Client: The target is an HTH luxR-type domain-containing protein from unclassified Sporosarcina.

Target sequence: MTEKQIEELLKDYHWMVNSVRVMRENLQDVGGKLTAQYGIEAAMPKAQGGSSDPVYTEVVRRSKHFKTIEGYENKIKLIQEYIHIIQDTREKEVLHWILEGKGYSWIARHMGLSHTHIKRFFSSIAKKISKDVQDVQNVQKCI

Starting antibody Fv, numbered sequentially along each chain: VH: QVQLQESGPGLVKPSQTLSLTCTVSAYSSDKLYVYNWIRQHPGKGLEWIGYISILDFTSYNPSLKSRVTISRDTSKNQFSLKLSSVTAADTAVYYCARVNILYQRWSWGQGTTLTVSS VL: DIQMTQSPSSLSASVGDRVTITCRASQNVRNVLAWYQQKPGKVPKPLIYSASNLYSGVPSRFSGSGSGTDFTLTISSLQPEDVATYFCHQHYSRLQTFGAGTKLELK

Co-folded model of the target and the binder:
């Protein structure tokens, strides 16, 4: 992965985590609502239908949601696998707030640094992670 | 300032399921936290049991995997350990612990002693 | 599985001595390694995180060094209150492992 790809991945972390949580809660809530709405009679055999059948529509929606959730979860796991590379105290703090969804201006005020300093720290973070991701990929390719 | 506190029955009979709960006091943003169970047999070293993340990602020690379930209840700031089919070999002090995977800082509970005895 | 080989298993030293405890990982764990002090009947107390960083309130006579596979905990001048068992802990892999411990005693 390139430095730019890593930067985008890190900036997306916060909303990916929140999106997975919301998507999983929505799947549970709709499942419960379907059971409450249709009851025991809905569990009885009926003609299986197409897109107008609430049970069929929910099955299709859950399949699409699981694929999206899995994609976000894989990206979250990737970030978590590589964040240990960052050892500088200031870089850790910048990374922490990026992963919490804070913007550069907020982080600059919080740390008492300029906006430009925060951008440089973040670029350094992404460069370090990108290098280690490429090193692991090269070892896996040789093995 | 986080505090973790284990709770459980203290004594369990062989073949039963051990159930422990860890309560995490003092709210913290939790996206980078991973919640662990660790045990220590009498006079012996530490054995990692498993962890759960805020997204319910789990990892279990392969030696225990067939008997272990770790779960969490976000509404109560709790996570739990279930260990099935216990024997005397499961007698230990059980600890819960939290790690921030970015800062790599650990916070441990005080431990709870579990004895498996007929 | 990443095995942590801790040595020595026990040692005796005098107050004021420099004490060195080592851990060797069977695979590269980067710097994702912690050190703990445990006194009898007590919970393990975190001493070192990220191989070399002291927790707040840990005396400066404690230090950690190393990365990759070879790690060292050093007590620069042993004090009576440092009598304990010391453990290393790798949490780099999804299967976390501890060293078997080093029991430190006074002569």
């Amino acid at each position: 992965m390139t430095e730019k790809q890593i930067e985008e991945l890190l900036k997306d972390y916060h909303w990916m985590v929140n999106s997975v949580r919301v998507m999983r809660e929505n799947l549970q809530d709709v499942g419960g609502k379907l059971t409450a709405q249709y009851g025991i009679e809905a569990a009885m055999p009926k003609a299986q239908g197409g897109s107008s059948d609430p049970v069929y529509t929910e099955v299709v929606r859950r399949s699409k949601h699981f694929k999206t959730i899995e994609g976000y979860e894989n990206k979250i796991k990737l970030i978590q696998e590589y964040i240990h590379i960052i050892q500088d105290t200031r870089e850790k703090e910048v990374l922490h707030w990026i992963l919490e969804g804070k913007g550069y201006s907020w982080i600059a005020r919080h740390m008492g640094l300029s906006h430009t300093h925060i951008k440089r720290f973040f670029s350094s973070i992404a460069k370090k992670i990108s290098k280690d991701v490429q090193d692991v990929q090269n070892v896996q390719k040789c093995i | 300032q986080v505090q973790l506190q284990e709770s459980g029955p203290g004594l369990v009979k062989p073949s039963q399921t051990l159930s422990l709960t860890c309560t995490v006091s003092a709210y913290s943003s939790d996206k980078l936290y991973v919640y662990n169970w660790i045990r220590q047999h009498p006079g012996k070293g530490l054995e990692w049991i498993g962890y759960i993340s805020i997204l319910d990602f789990t990892s279990y020690n392969p030696s225990l995997k067939s008997r272990v379930t770790i779960s969490r209840d976000t509404s109560k700031n709790q996570f739990s350990l279930k260990l099935s089919s216990v024997t005397a070999a499961d007698t230990a002090v059980y600890y819960c612990a939290r790690v921030n995977i970015l800062y790599q800082r650990w916070s441990w509970g005080q431990g709870t002693t579990l004895t498996v005895s007929s | 599985d990443i095995q942590m080989t801790q040595s020595p298993s026990s040692l005796s030293a005098s107050v004021g001595d420099r004490v060195t405890i080592t851990c060797r990982a069977s695979q590269n764990v980067r710097n994702v390694l912690a050190w703990y002090q445990q006194k009898p009947g007590k919970v393990p107390k975190p001493l070192i995180y990220s191989a070399s960083n002291l927790y707040s309130g840990v005396p400066s006579r404690f230090s950690g060094s190393g990365s990759g596979t070879d790690f060292t905990l050093t007590i620069s001048s042993l004090q009576p209150e440092d009598v304990a068992t010391y453990f290393c802990h790798q949490h780099y892999s999804r299967l976390q492992t501890f060293g078997a411990g080093t029991k430190l005693e006074l002569k």

Consultant: Every structure and outcome here is a computational prediction, not a measurement.

Client: Does VH L32Y/Y103R bring about stronger binding than the starting design?

Consultant: No, predicted binding weakens sharply. Originally, VH L32 rests against target L99, while VH Y103 lies against target K92 and H96, hydrogen bonding to the histidine. The mutant has no reliable placement. Arginine may be repelled by target K92, or tyrosine may crowd the leucine's site.

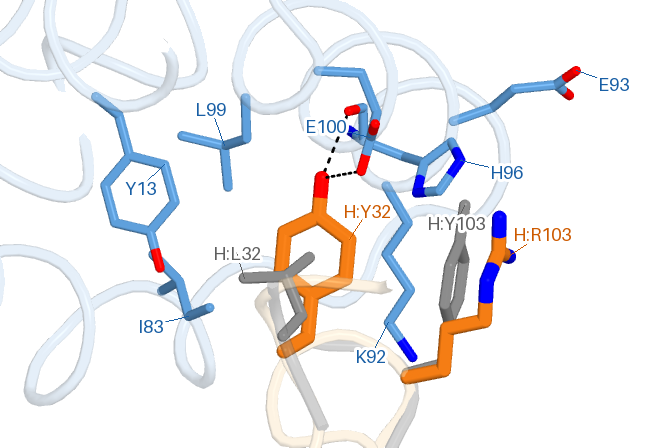
VH L32Y/Y103R near target K92, H96 and L99, with old side chains gray, new ones orange and target residues blue. Here and below, any dashes link polar atoms that lie close in one sampled model; only those that persist from model to model count as bonds in the text.

Client: What is the net effect of VH L32G/F57Y?

Consultant: A large predicted loss, with no dependable bound structure. Glycine removes the side chain that meets target L99, and tyrosine adds a hydroxyl to the ring beside target E73 and K77. Losing the hydrophobic contact is a plausible cost, but either replacement could be responsible.

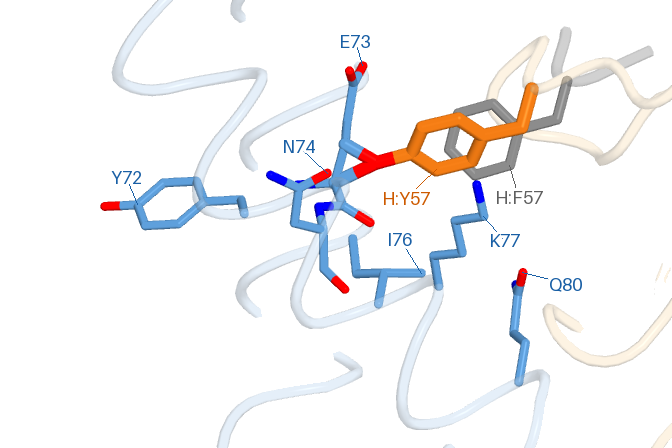
VH F57Y near target E73, I76 and K77.

Client: Is it correct that VH S29P/L55F outperforms the running best?

Consultant: No, it is predicted to underperform badly. VH L55 contacts target V17, V20 and I76, and phenylalanine trades V20 for R21. Proline loses serine's glancing contact with target E100 and may constrain CDR-H1. Although VH K31 and L32 gain contacts with target H14 and H96, respectively, VL R94 now approaches target K77, a potentially repulsive pairing.

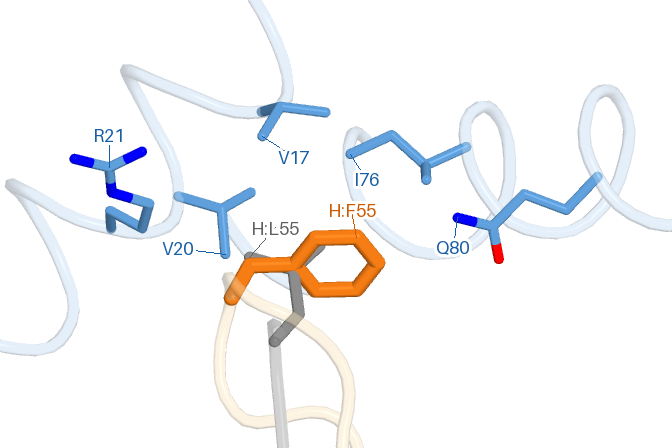
VH L55F near target V17, V20, R21 and I76.

Client: Is the VH I101N/Y103K version a better binder?

Consultant: No, it is modelled as far poorer and cannot be placed with confidence. In CDR-H3, VH I101 normally sits against target Q80 and I83, a partly nonpolar surface that asparagine probably suits less well. Lysine removes the aromatic ring beside target H96 and could bring positive charge near target K92.

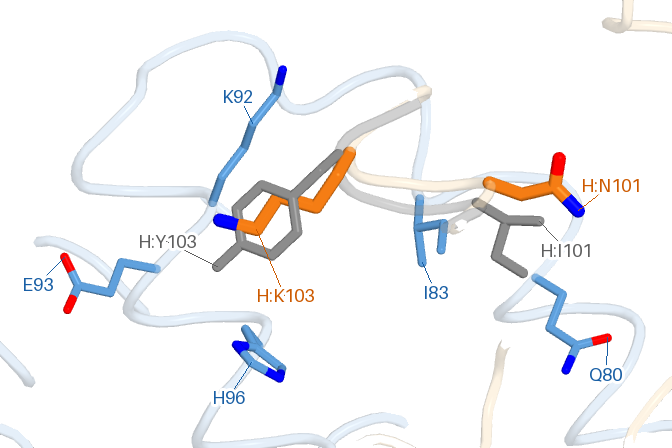
VH I101N/Y103K laid onto the earlier design's pose, near target Q80, I83, K92 and H96.

Client: By your best estimate, does VH L32D/L55W strengthen, weaken or preserve binding?

Consultant: It greatly weakens predicted binding. The leucines meet hydrophobic side chains: target L99 for VH L32, and target V17, V20 and I76 for VH L55. The new contacts are uncertain, but burying aspartate is generally costly, and tryptophan may be too bulky.

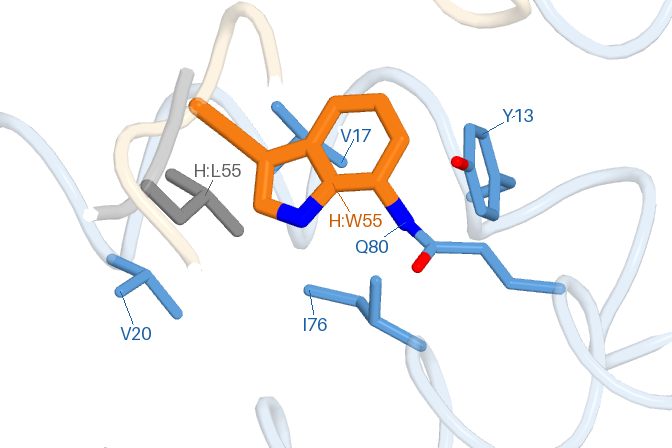
VH L55W near target V17, V20 and I76.

Client: Does VH I101V/VL Y92R give stronger binding?

Consultant: No, computed binding falls steeply. Valine, a carbon shorter than isoleucine, only grazes target Q80 and I83. Arginine likewise only brushes target H84, where tyrosine sits snugly. A salt bridge appears between VL R30 and target D132, but apparently cannot offset the looser packing.

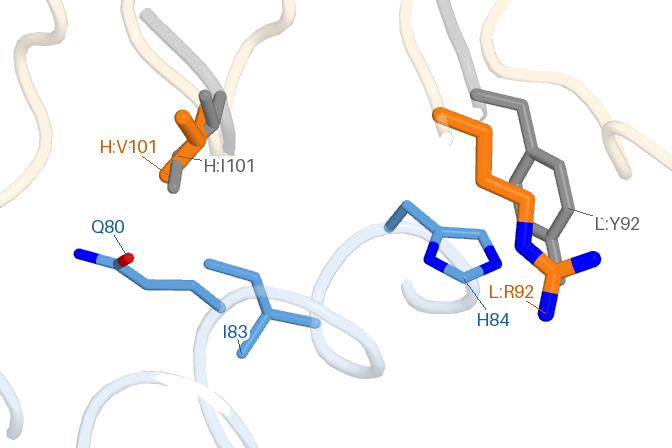
VH I101V/VL Y92R near target Q80, I83 and H84.

Client: What is the net effect of altering the running best with VH I101F/VL R30G?

Consultant: A large net loss is predicted, and no trustworthy complex emerges. Phenylalanine may fit poorly where isoleucine meets target Q80 and I83. Glycine removes arginine's contact with target H84 and could loosen CDR-L1.

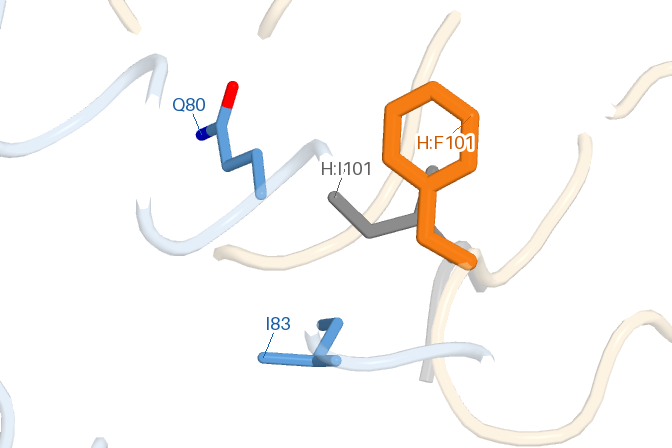
VH I101F beside target Q80 and I83.

Client: Is it fair to say that VH K31L/VL N31R outperforms the running best?

Consultant: Yes, it is predicted to, and it replaces the starting design as the running best. VH L31 keeps lysine's backbone hydrogen bond to target Y13 and its contacts with target Y13 and V17, and adds target H14. VL R31 keeps asparagine's hydrogen bond to target Q87 and also lies against that residue. Leucine plausibly suits its largely nonpolar patch, while arginine offers more surface, so either could contribute.

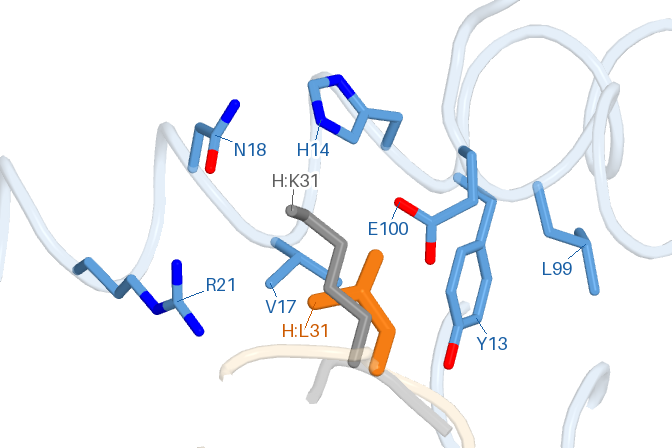
VH K31L near target Y13, H14 and V17.

Client: With those replacements carried forward, does VH I101F/L102T make a better binder?

Consultant: No, a much poorer one is expected, and its position on the target is unresolved. VH I101 meets target Q80 and I83, while VH L102 reaches target I83, K92 and H96. Shorter, more polar threonine may leave that space underfilled. Phenylalanine again accompanies a loss, though never as the sole replacement.

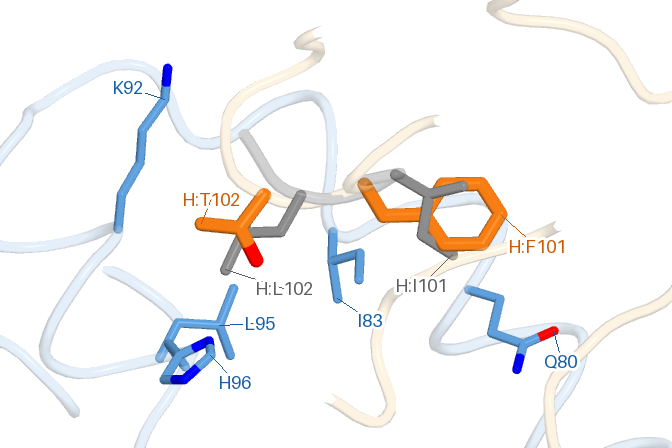
VH I101F/L102T near target Q80, I83, K92 and H96.

Client: Would you estimate that VH L55F/L102M strengthens, weakens or preserves binding?

Consultant: It weakens it greatly, by this prediction. In the running best, VH L55 touches target V17 and I76, and VH L102 nestles among target I83, K92 and H96. Without a credible bound arrangement, I can only infer that a broad ring or a flexible methionine fits less well than branched leucine.

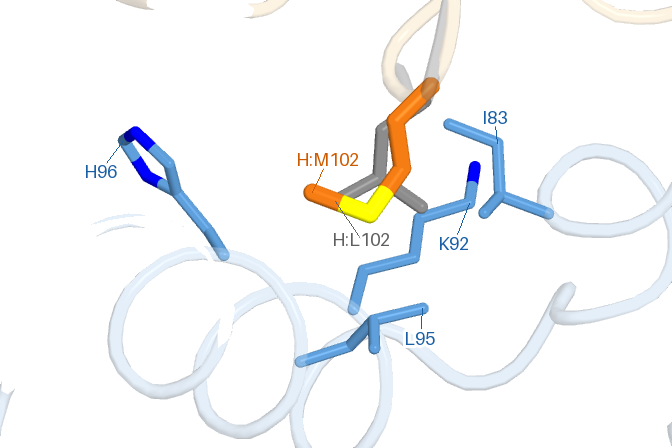
VH L102M near target I83, K92, L95 and H96.

Client: Does VL V32I/Y92V bring about stronger binding?

Consultant: No, modelled binding weakens. Both original residues lean on target H84. Isoleucine maintains that contact, but valine at VL 92 makes no lasting contact with the target. Losing the tyrosine ring against the histidine seems the likelier cause.

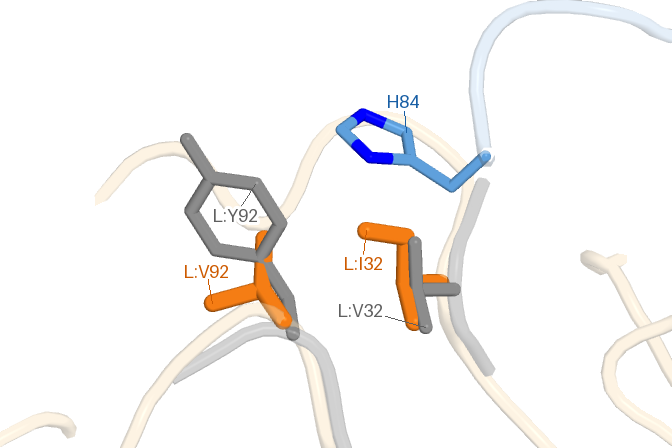
VL V32I/Y92V beside target H84.

Client: What net effect does VH F57W/N100H have?

Consultant: A predicted gain, making this mutant the running best. Tryptophan keeps phenylalanine's contacts with target E73 and K77, and its larger ring also reaches hydrophobic target I76. Histidine lightly touches target H96, where asparagine has no stable contact. Elsewhere, VH L31 gains packing and a backbone hydrogen bond with target E100, and VH L32 meets target Y13. The wider ring is a plausible contributor, though its effect is not isolated.

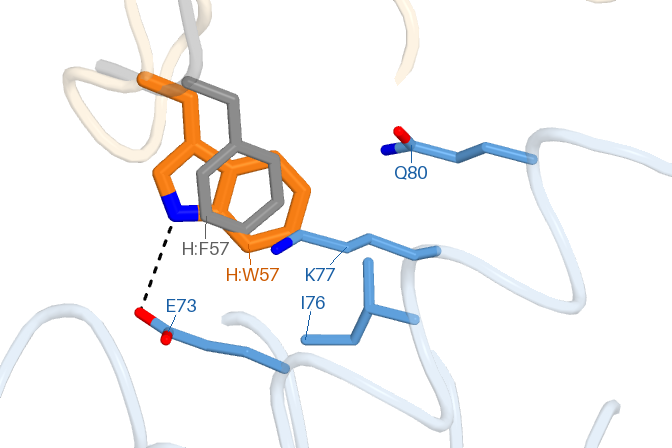
VH F57W near target E73, I76 and K77.

Client: Building on that mutant, is it correct that VH S29A/W57Y performs better?

Consultant: No, it underperforms in the predictions. Tyrosine touches and hydrogen bonds to target E73 but gives up tryptophan's contacts with target I76 and K77. Alanine loses serine's faint contact with target E100, and VH L31 stops packing there too. The new hydrogen bond seems insufficient to repay those losses.

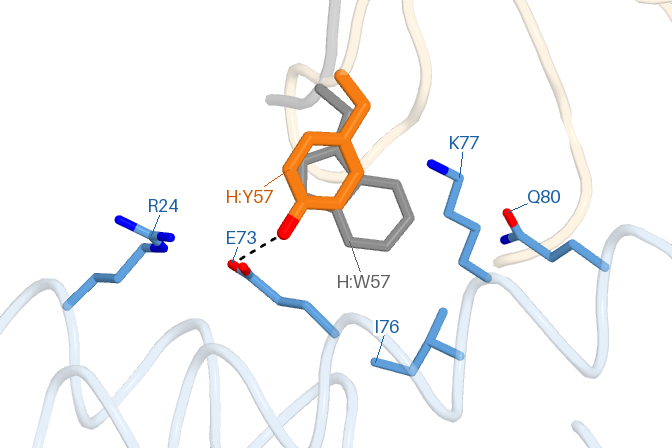
VH W57Y near target E73, I76 and K77.

Client: Is the VH S53K/R105K version a better binder than the running best?

Consultant: Yes, it is predicted to be better and becomes the running best. Unlike serine, VH K53 reaches the target, hydrogen bonding to its Q80. Neither residue at VH 105 makes a persistent contact.

CDR-H1 contacts also change. VH D30 loses a hydrogen bond to target H96, but leaves the like-charged target E100 and forms a salt bridge with target R21. VH S29 hydrogen bonds to target E100, and VH L31 trades packing against target Y13 for a backbone hydrogen bond to it. The gain may reflect lysine's reach, better charge pairing, or both.

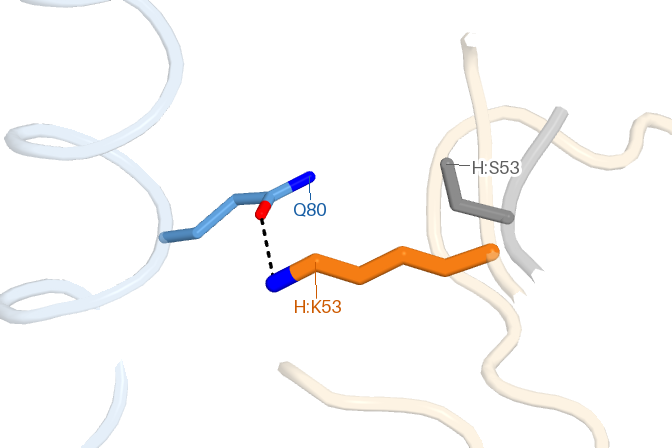
VH S53K beside target Q80.

Client: Which design is best overall?

Consultant: The one carrying VH K31L/S53K/F57W/N100H/R105K and VL N31R. It is predicted to bind far better than the start, with a confidently modelled interface.

Its sequence: VH: QVQLQESGPGLVKPSQTLSLTCTVSAYSSDLLYVYNWIRQHPGKGLEWIGYIKILDWTSYNPSLKSRVTISRDTSKNQFSLKLSSVTAADTAVYYCARVHILYQKWSWGQGTTLTVSS VL: DIQMTQSPSSLSASVGDRVTITCRASQNVRRVLAWYQQKPGKVPKPLIYSASNLYSGVPSRFSGSGSGTDFTLTISSLQPEDVATYFCHQHYSRLQTFGAGTKLELK

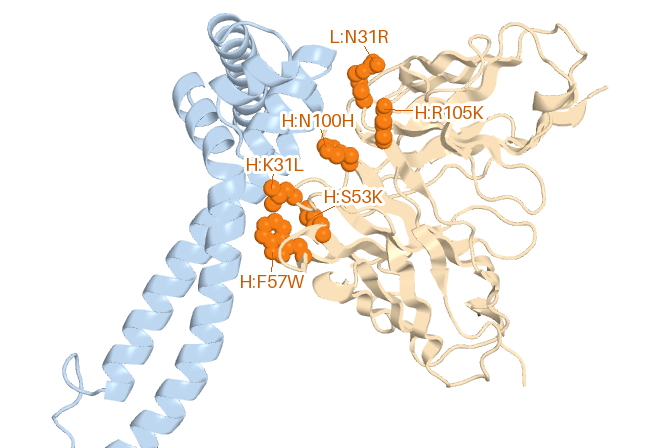
The whole final complex, with the target pale blue, the binder pale orange and side chains that differ from the start as orange spheres.

Client: What does this target want from a binder?

Consultant: The predictions favor branched hydrophobic side chains against its helices: VH I101 and L102 around target I83, VH L32 at target Y13 and L99, and VH L31, I54 and L55 along target H14, V17 and V20. They favor aromatics alongside, with VH W57 spanning target E73, I76 and K77, VH Y103 against target K92 and H96, and VL Y92 joining VL V32 at target H84.

The favored polar pairings are VH K53 with target Q80, VH S29 with target E100, VH D30 with target R21, VL R31 with target Q87, and VL R30 with target D132.

They disfavor mutants that resize or add polarity at VH 32, 55, 101 and 102, put positive charge at VH 103, shrink the ring at VH 57, or remove it at VL 92. Because the replacements come in pairs, each single-position preference remains an inference.